Engineer: How does a nanobody grip a site where exposed hydrophobic side chains sit beside acidic ones? The target is phosphoribosylpyrophosphate synthetase from Candidatus Muproteobacteria, possibly a single domain of it.

Target: MDVMSVNRYETVTEAVQALKARGYAIAFEPVHAGLFDPQRGTIVDAPALQLVEFHRFEGETDPDDMAVIYVFEARDGRRGYVIDAYGPYADPLLGELLTRLGAGASP

Starting nanobody: QVQLVESGGGLVQAGGSLRLSCAASGFTISGSFLAWYRQAPGKEREWVAAIIPRGDSTKYADSVKGRFTISRDNAKNTVYLQMNSLKPEDTAVYYCYVFSPGSYWGQGTQVTVSA

Backbone model:
Amino acid sequence: MDVMSVNRYETVTEAVQALKARGYAIAFEPVHAGLFDPQRGTIVDAPALQLVEFHRFEGETDPDDMAVIYVFEARDGRRGYVIDAYGPYADPLLGELLTRLGAGASP
Amino acid sequence: QVQLVESGGGLVQAGGSLRLSCAASGFTISGSFLAWYRQAPGKEREWVAAIIPRGDSTKYADSVKGRFTISRDNAKNTVYLQMNSLKPEDTAVYYCYVFSPGSYWGQGTQVTVSA
Repeated sequence: MDVMSVNRYETVTEAVQALKARGYAIAFEPVHAGLFDPQRGTIVDAPALQLVEFHRFEGETDPDDMAVIYVFEARDGRRGYVIDAYGPYADPLLGELLTRLGAGASP
Repeated sequence: QVQLVESGGGLVQAGGSLRLSCAASGFTISGSFLAWYRQAPGKEREWVAAIIPRGDSTKYADSVKGRFTISRDNAKNTVYLQMNSLKPEDTAVYYCYVFSPGSYWGQGTQVTVSA
């Protein structure tokens, strides 16, 4: 798994549009078991997820408003993303998920 | 021990309303993923509505948007599904689902919508 930031976009909106064009169209929601897919109403359990890449945005924002987009692929071929805050407002459920995937140790 | 008990199902005419309840015991629903699913005869179980832990936001299947509302009462440890403008295709057994940690399902309550 490549856990380095690959961000080439100026804004979160621009990045999401590009990710959707690449087939990463599901806006996943972190839950304790893994990621909820609101398009299908199902949860992809953590063992069935892979972090593909992430995009960190540190530019013009207040440090409390910095964002990261995590890009995921499920074993069943579903592709999507999760947007999270970077720093003190980061979602602890997502942080725990990333640790279980082994991704939280790299960046 | 964790239990989820659905109630409020029944027979209703098309265009009518029902309110389903799911009483939880053995754990606190606050902060949990909460959802309703349904299963019609001969069909696979399908998702209807959810409350997402992050931001406590609600999500709905396209087939029920604008007609159904999921909510919760933390003091009563109960999840609700308000179903309005019911259609015959809403006929199904409705199941409450909670993840907190571990998956928990209720036994289901029948909703029948007559033409």

Analyst: It has to cover nonpolar surface without burying charges unpartnered. Initially, the binder's Phe33 and Trp47 meet the hydrophobic area around target Phe36, while its Arg54 reaches the acids. Numbering is sequential along each chain, with no antibody scheme. All structures and binding effects here are computed and would need confirming by experiment.

Engineer: What happens with Phe33 to Arg, Arg54 to Gln and Phe99 to Tyr, one in each of the binder's CDR loops?

Analyst: Computed binding goes down sharply, and no reliable pose emerges. Phe33 lay against target Val31, Phe36 and Ile43, Arg54 formed salt bridges with target Glu29, Asp84 and Asp91, and Phe99 met target His32 and Ala33. Adding charge to a greasy patch and removing it from an acidic one could both hurt.

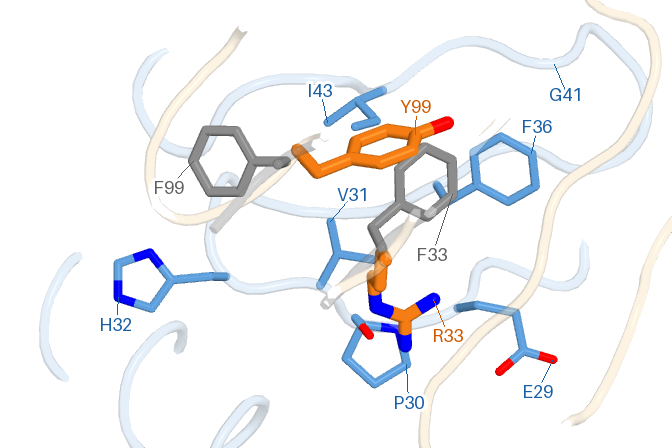
Phe33 to Arg and Phe99 to Tyr, overlaid on the earlier pose near target Val31, His32 and Phe36, with old side chains gray, new ones orange and target residues blue. Throughout, dashed lines are the polar contacts of just the one model drawn; a bond that most other predictions lack is treated as absent in the text.

Engineer: And Ile52 to Tyr, Arg54 to Ile and Pro101 to Trp?

Analyst: That ranks far lower, with no dependable placement. Ile52 rested on target Glu29 and Phe36, and Pro101 on target His32. Larger rings may crowd those spots, and isoleucine cannot pair with acids, but the effects are inseparable.

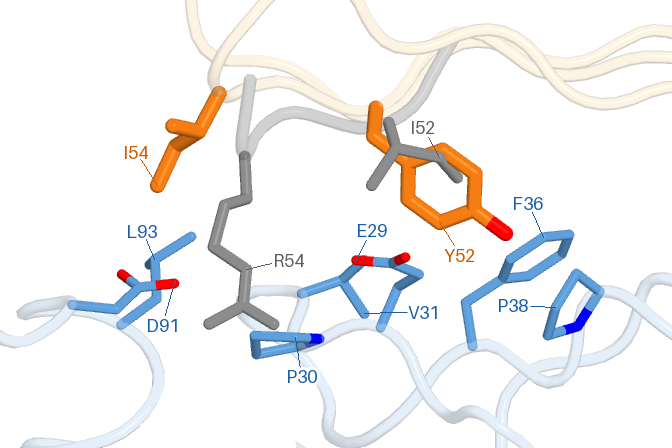
Arg54 to Ile and Ile52 to Tyr, overlaid near target Glu29, Phe36 and Asp91.

Engineer: Phe33 to Trp alone, in CDR1?

Analyst: It is predicted to weaken binding, and the pose becomes uncertain. Tryptophan is still aromatic, so perhaps its larger ring fits poorly among target Val31, Phe36 and Ile43.

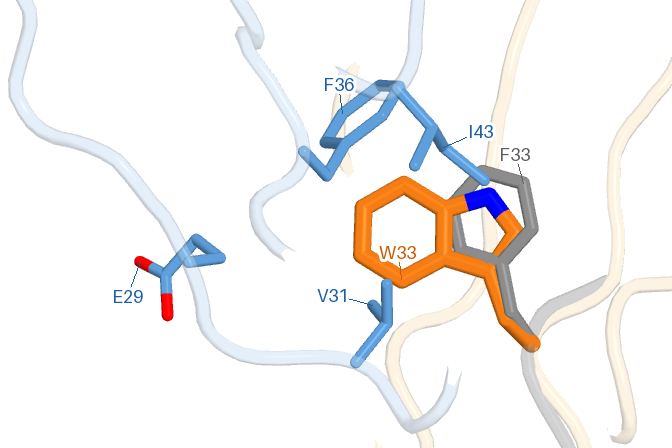
Phe33 to Trp, overlaid near target Val31, Phe36 and Ile43.

Engineer: Tyr97 to Trp, at the base of CDR3?

Analyst: The variant ranks much lower and has no trustworthy pose. Tyr97 only grazed target Ile43, which hardly explains so large a loss. Extra bulk might disturb the loop's footing.

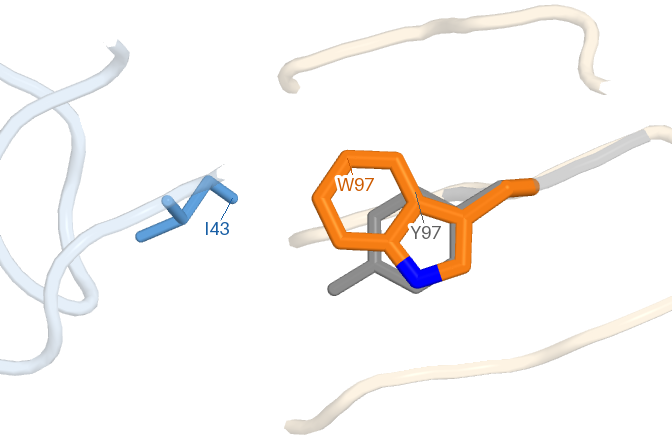
Tyr97 to Trp, overlaid near target Ile43.

Engineer: What about Phe33 to Glu, Arg54 to Trp and Tyr97 to Trp together?

Analyst: They are predicted to diminish binding greatly, leaving the arrangement unresolved. Trp97 already fared badly alone. In addition, an acid replaces the ring on the target's hydrophobic patch, and position 54 loses its positive charge.

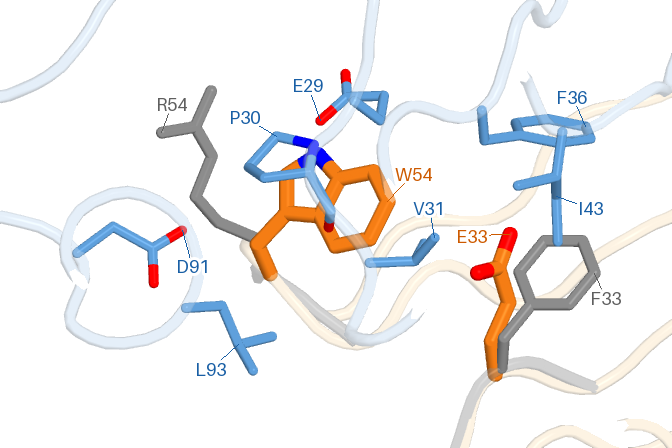
Arg54 to Trp and Phe33 to Glu, overlaid near target Glu29, Phe36 and Asp91.

Engineer: Lys59 to Pro, at the end of CDR2?

Analyst: Computed binding falls steeply, without a convincing pose. Lys59 merely brushed target Glu29. Proline removes a charge near that acid and lacks a backbone NH, so it may also distort the binder's strand.

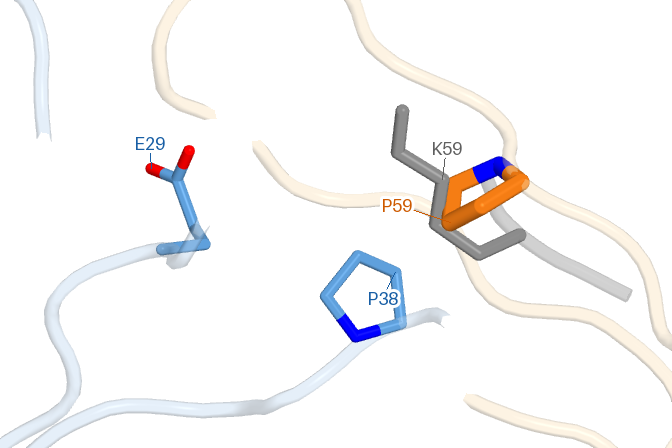
Lys59 to Pro, with target Glu29 and Pro38.

Engineer: How does the round with Leu34 to Asn, Ser57 to Arg and Pro101 to Lys go?

Analyst: It is predicted to strengthen binding, and all three enter the parent sequence. Ser57 in CDR2 had no stable contact, whereas Arg57 forms a salt bridge with target Glu29. Position 34 makes no lasting contact either way, and Lys101 touches target His32 more lightly than proline did. The new charge pair is a plausible cause, though nothing isolates it.

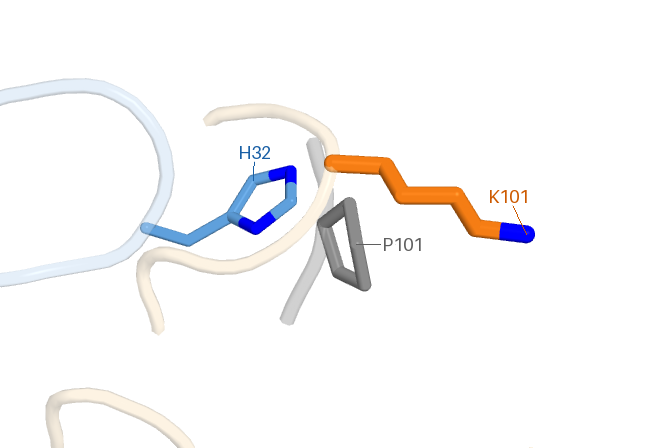
Pro101 to Lys, with target His32.

Engineer: From that parent sequence, Ile52 to Leu, Arg54 to Ile and Ser100 to Thr?

Analyst: This ranks far lower, and its docking is uncertain. Leucine reshapes the side chain lying on target Glu29 and Phe36, while Ser100 only skimmed target His32. Losing Arg54's salt bridges is my main suspect, though the others could contribute.

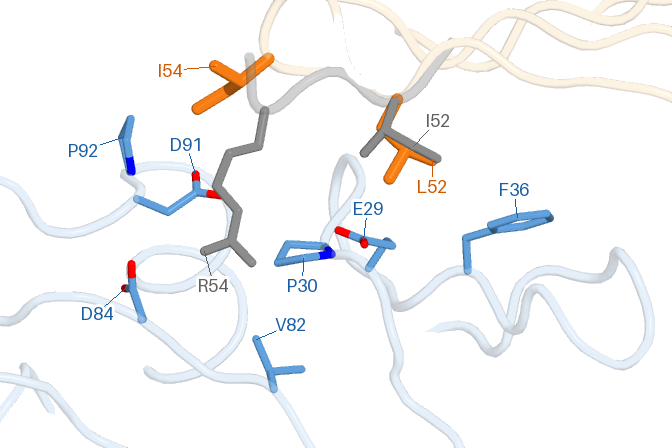
Arg54 to Ile and Ile52 to Leu, overlaid near target Glu29, Phe36 and Asp84.

Engineer: Ile52 to His, Pro53 to Trp and Phe99 to Tyr?

Analyst: A large drop in computed binding follows, with no credible pose. In this parent sequence, Pro53 nestles against target Val31 and Leu93, and Phe99 against target Val31 and Ile43. Added bulk or polarity could spoil these nonpolar contacts, or that of Ile52 with target Phe36.

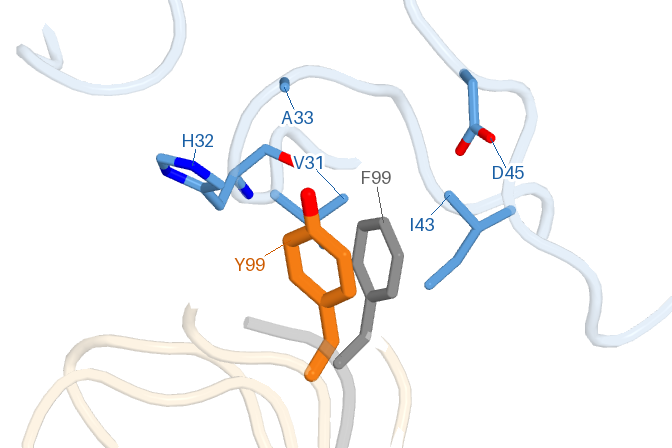
Phe99 to Tyr, overlaid near target Val31, His32 and Ile43.

Engineer: Arg54 to Glu, Phe99 to Tyr and Lys101 to Arg?

Analyst: The set is predicted to weaken binding severely, and no firm pose remains. Glu54 would face the target's carboxylates, so repulsion is likely. The added hydroxyl at 99 and the swap beside target His32 cannot be judged separately.

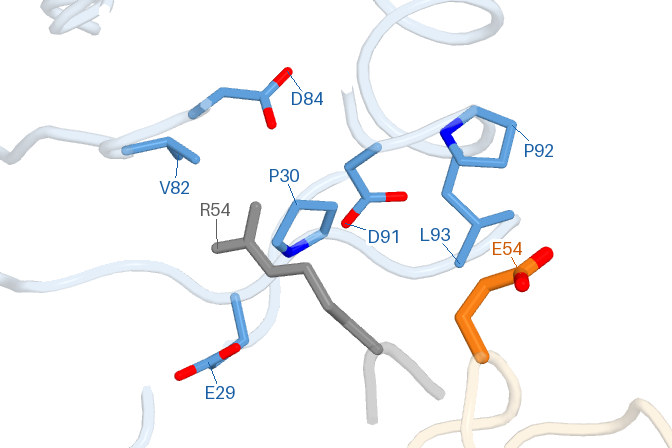
Arg54 to Glu, with target Glu29, Asp84 and Asp91.

Engineer: Arg54 to His, Arg57 to His and Lys101 to Asn?

Analyst: That ranks much lower, with the binder's placement in doubt. Histidine is shorter than arginine and mostly uncharged at neutral pH, so it probably cannot sustain the salt bridges from 54 and 57. Asn101 removes further positive charge.

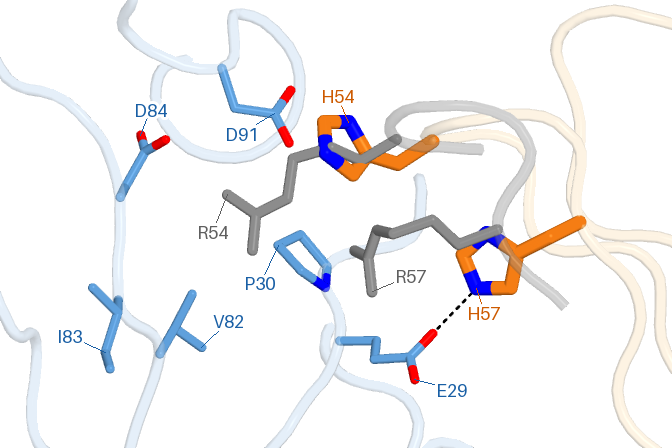
Arg54 to His and Arg57 to His, with target Glu29, Asp84 and Asp91.

Engineer: Arg54 to Lys by itself?

Analyst: Computed binding goes up, and Lys54 joins the parent sequence. It keeps the salt bridge to target Asp84 and still leans on Asp91. Gone are the salt bridges to target Glu29 and Asp91, the packing on Pro30 and the hydrogen bond to Ile83's backbone. Those losses do not explain a gain; perhaps the smaller charged tip fits better while Arg57 attends to Glu29.

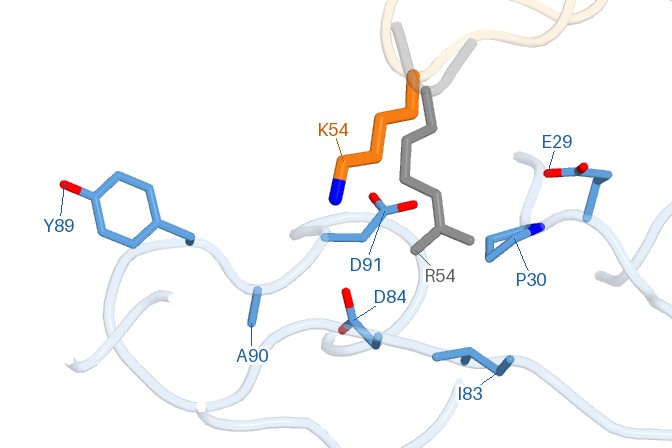
Arg54 to Lys, with target Glu29, Asp84 and Asp91.

Engineer: Phe99 to Leu, in CDR3?

Analyst: This is predicted to boost binding and is carried forward. Phenylalanine contacted target Val31 and Ile43, whereas leucine keeps only Val31. A smaller hydrophobic side chain may settle more easily, though the contacts do not show why.

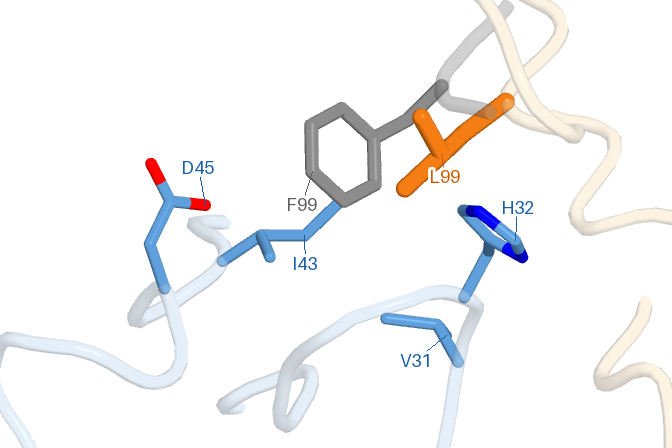
Phe99 to Leu, with target Val31, His32 and Ile43.

Engineer: Lys101 to Ser?

Analyst: Computed binding is essentially unchanged, so lysine stays. Lys101 now lies against target His32, which serine scarcely reaches, suggesting that this contact contributes little.

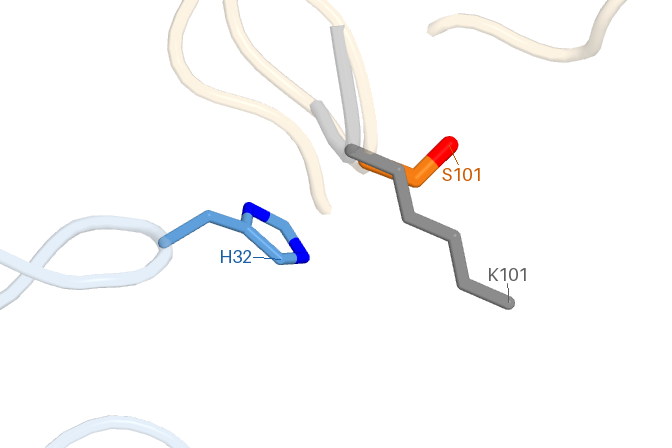
Lys101 to Ser, with target His32.

Engineer: Phe33 to Tyr?

Analyst: It ranks far lower and yields no reliable pose. Only a hydroxyl is added, but among target Val31, Phe36 and Ile43 it may lack room or a hydrogen-bond partner. Together with the tryptophan result, that suggests a snug, nonpolar site.

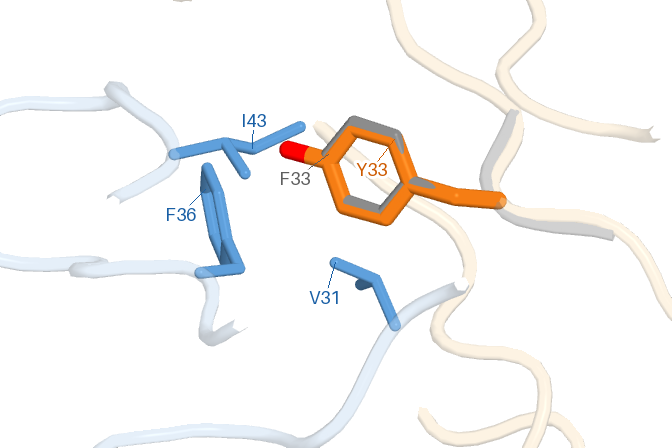
Phe33 to Tyr, overlaid near target Val31, Phe36 and Ile43.

Engineer: Lys101 to Tyr?

Analyst: The ranking holds about level, and the parent sequence stands. Tyrosine rests on target His32 as lysine does, so this position seems tolerant of both size and charge.

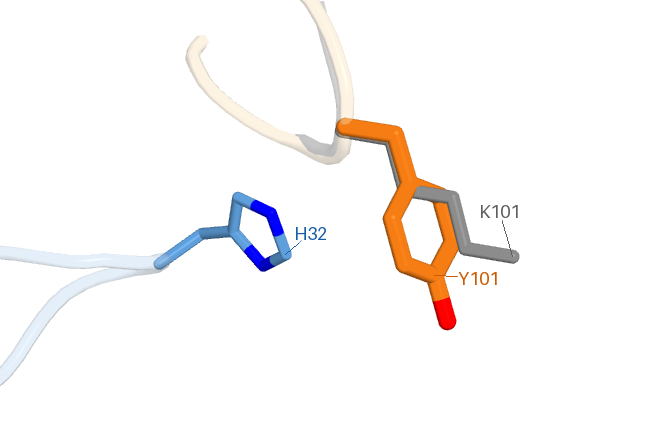
Lys101 to Tyr, with target His32.

Engineer: Its neighbour, Ser100 to Met?

Analyst: Predicted binding hardly moves, and serine is retained. A glancing contact with target His32 becomes a backbone hydrogen bond, which may simply replace a bond to water.

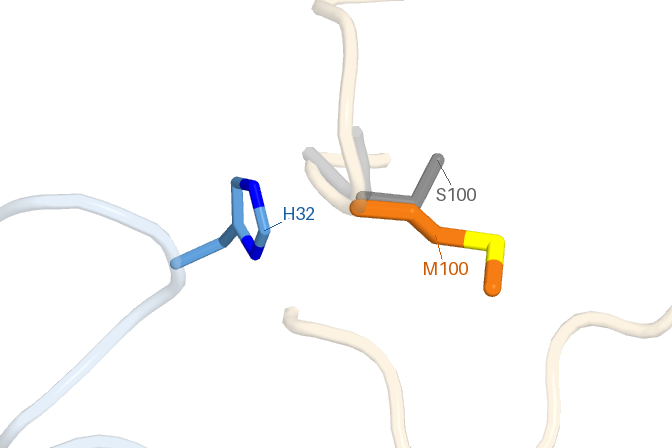
Ser100 to Met, with target His32.

Engineer: Ile52 to Val, Lys54 to Arg and Lys101 to Ser?

Analyst: Together they are predicted to diminish binding substantially. Val52 keeps target Glu29 but loses Phe36. Arg54 still leans on target Asp91, but trades the Asp84 salt bridge for hydrogen bonds to the backbone of target Tyr89 and Ala90. Ser101 loses target His32, and the binder's Phe33 slips off target Ile43. Since Ser101 alone was neutral, the CDR2 replacements are the likelier cause.

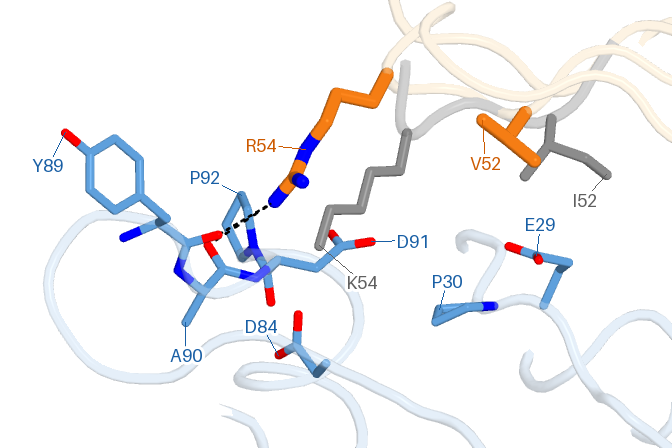
Lys54 to Arg and Ile52 to Val, with target Glu29, Asp84, Tyr89 and Ala90.

Engineer: Which design comes out best?

Analyst: The one carrying Leu34 to Asn, Arg54 to Lys, Ser57 to Arg, Phe99 to Leu and Pro101 to Lys. It ranks far higher than the start, with moderate confidence in its predicted interface.

Final nanobody: QVQLVESGGGLVQAGGSLRLSCAASGFTISGSFNAWYRQAPGKEREWVAAIIPKGDRTKYADSVKGRFTISRDNAKNTVYLQMNSLKPEDTAVYYCYVLSKGSYWGQGTQVTVSA

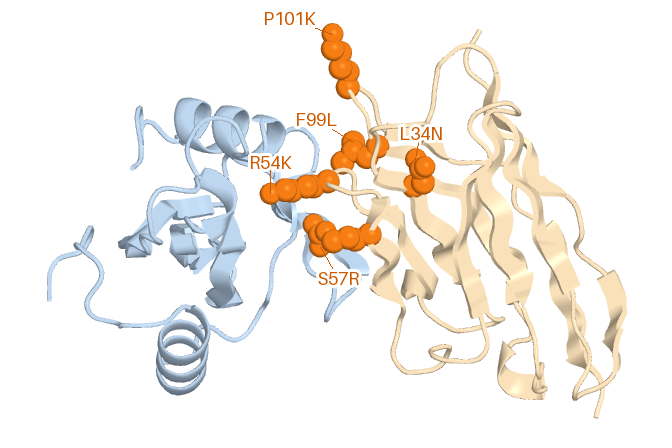
The whole final complex, with the target pale blue, the binder pale orange and side chains that differ from the start as orange spheres.

Engineer: So what does this target want from a binder?

Analyst: The predictions favor close nonpolar packing on its strands around Val31, Phe36 and Ile43, supplied by the binder's Phe33, Ile52, Pro53 and Leu99. Framework Trp47 also covers target Phe36, and framework Tyr37 hydrogen-bonds to the backbone of target Gly41, though neither was varied. For the acids, they favor positive side chains: Lys54 for target Asp84, and Arg57 and Lys59 for target Glu29. Binder positions 100 and 101 look permissive. They disfavor a larger or more polar ring at 33, tryptophan at 97 and proline at 59. Removing the positive charge at 54 also looks costly, although that was only tried alongside other replacements.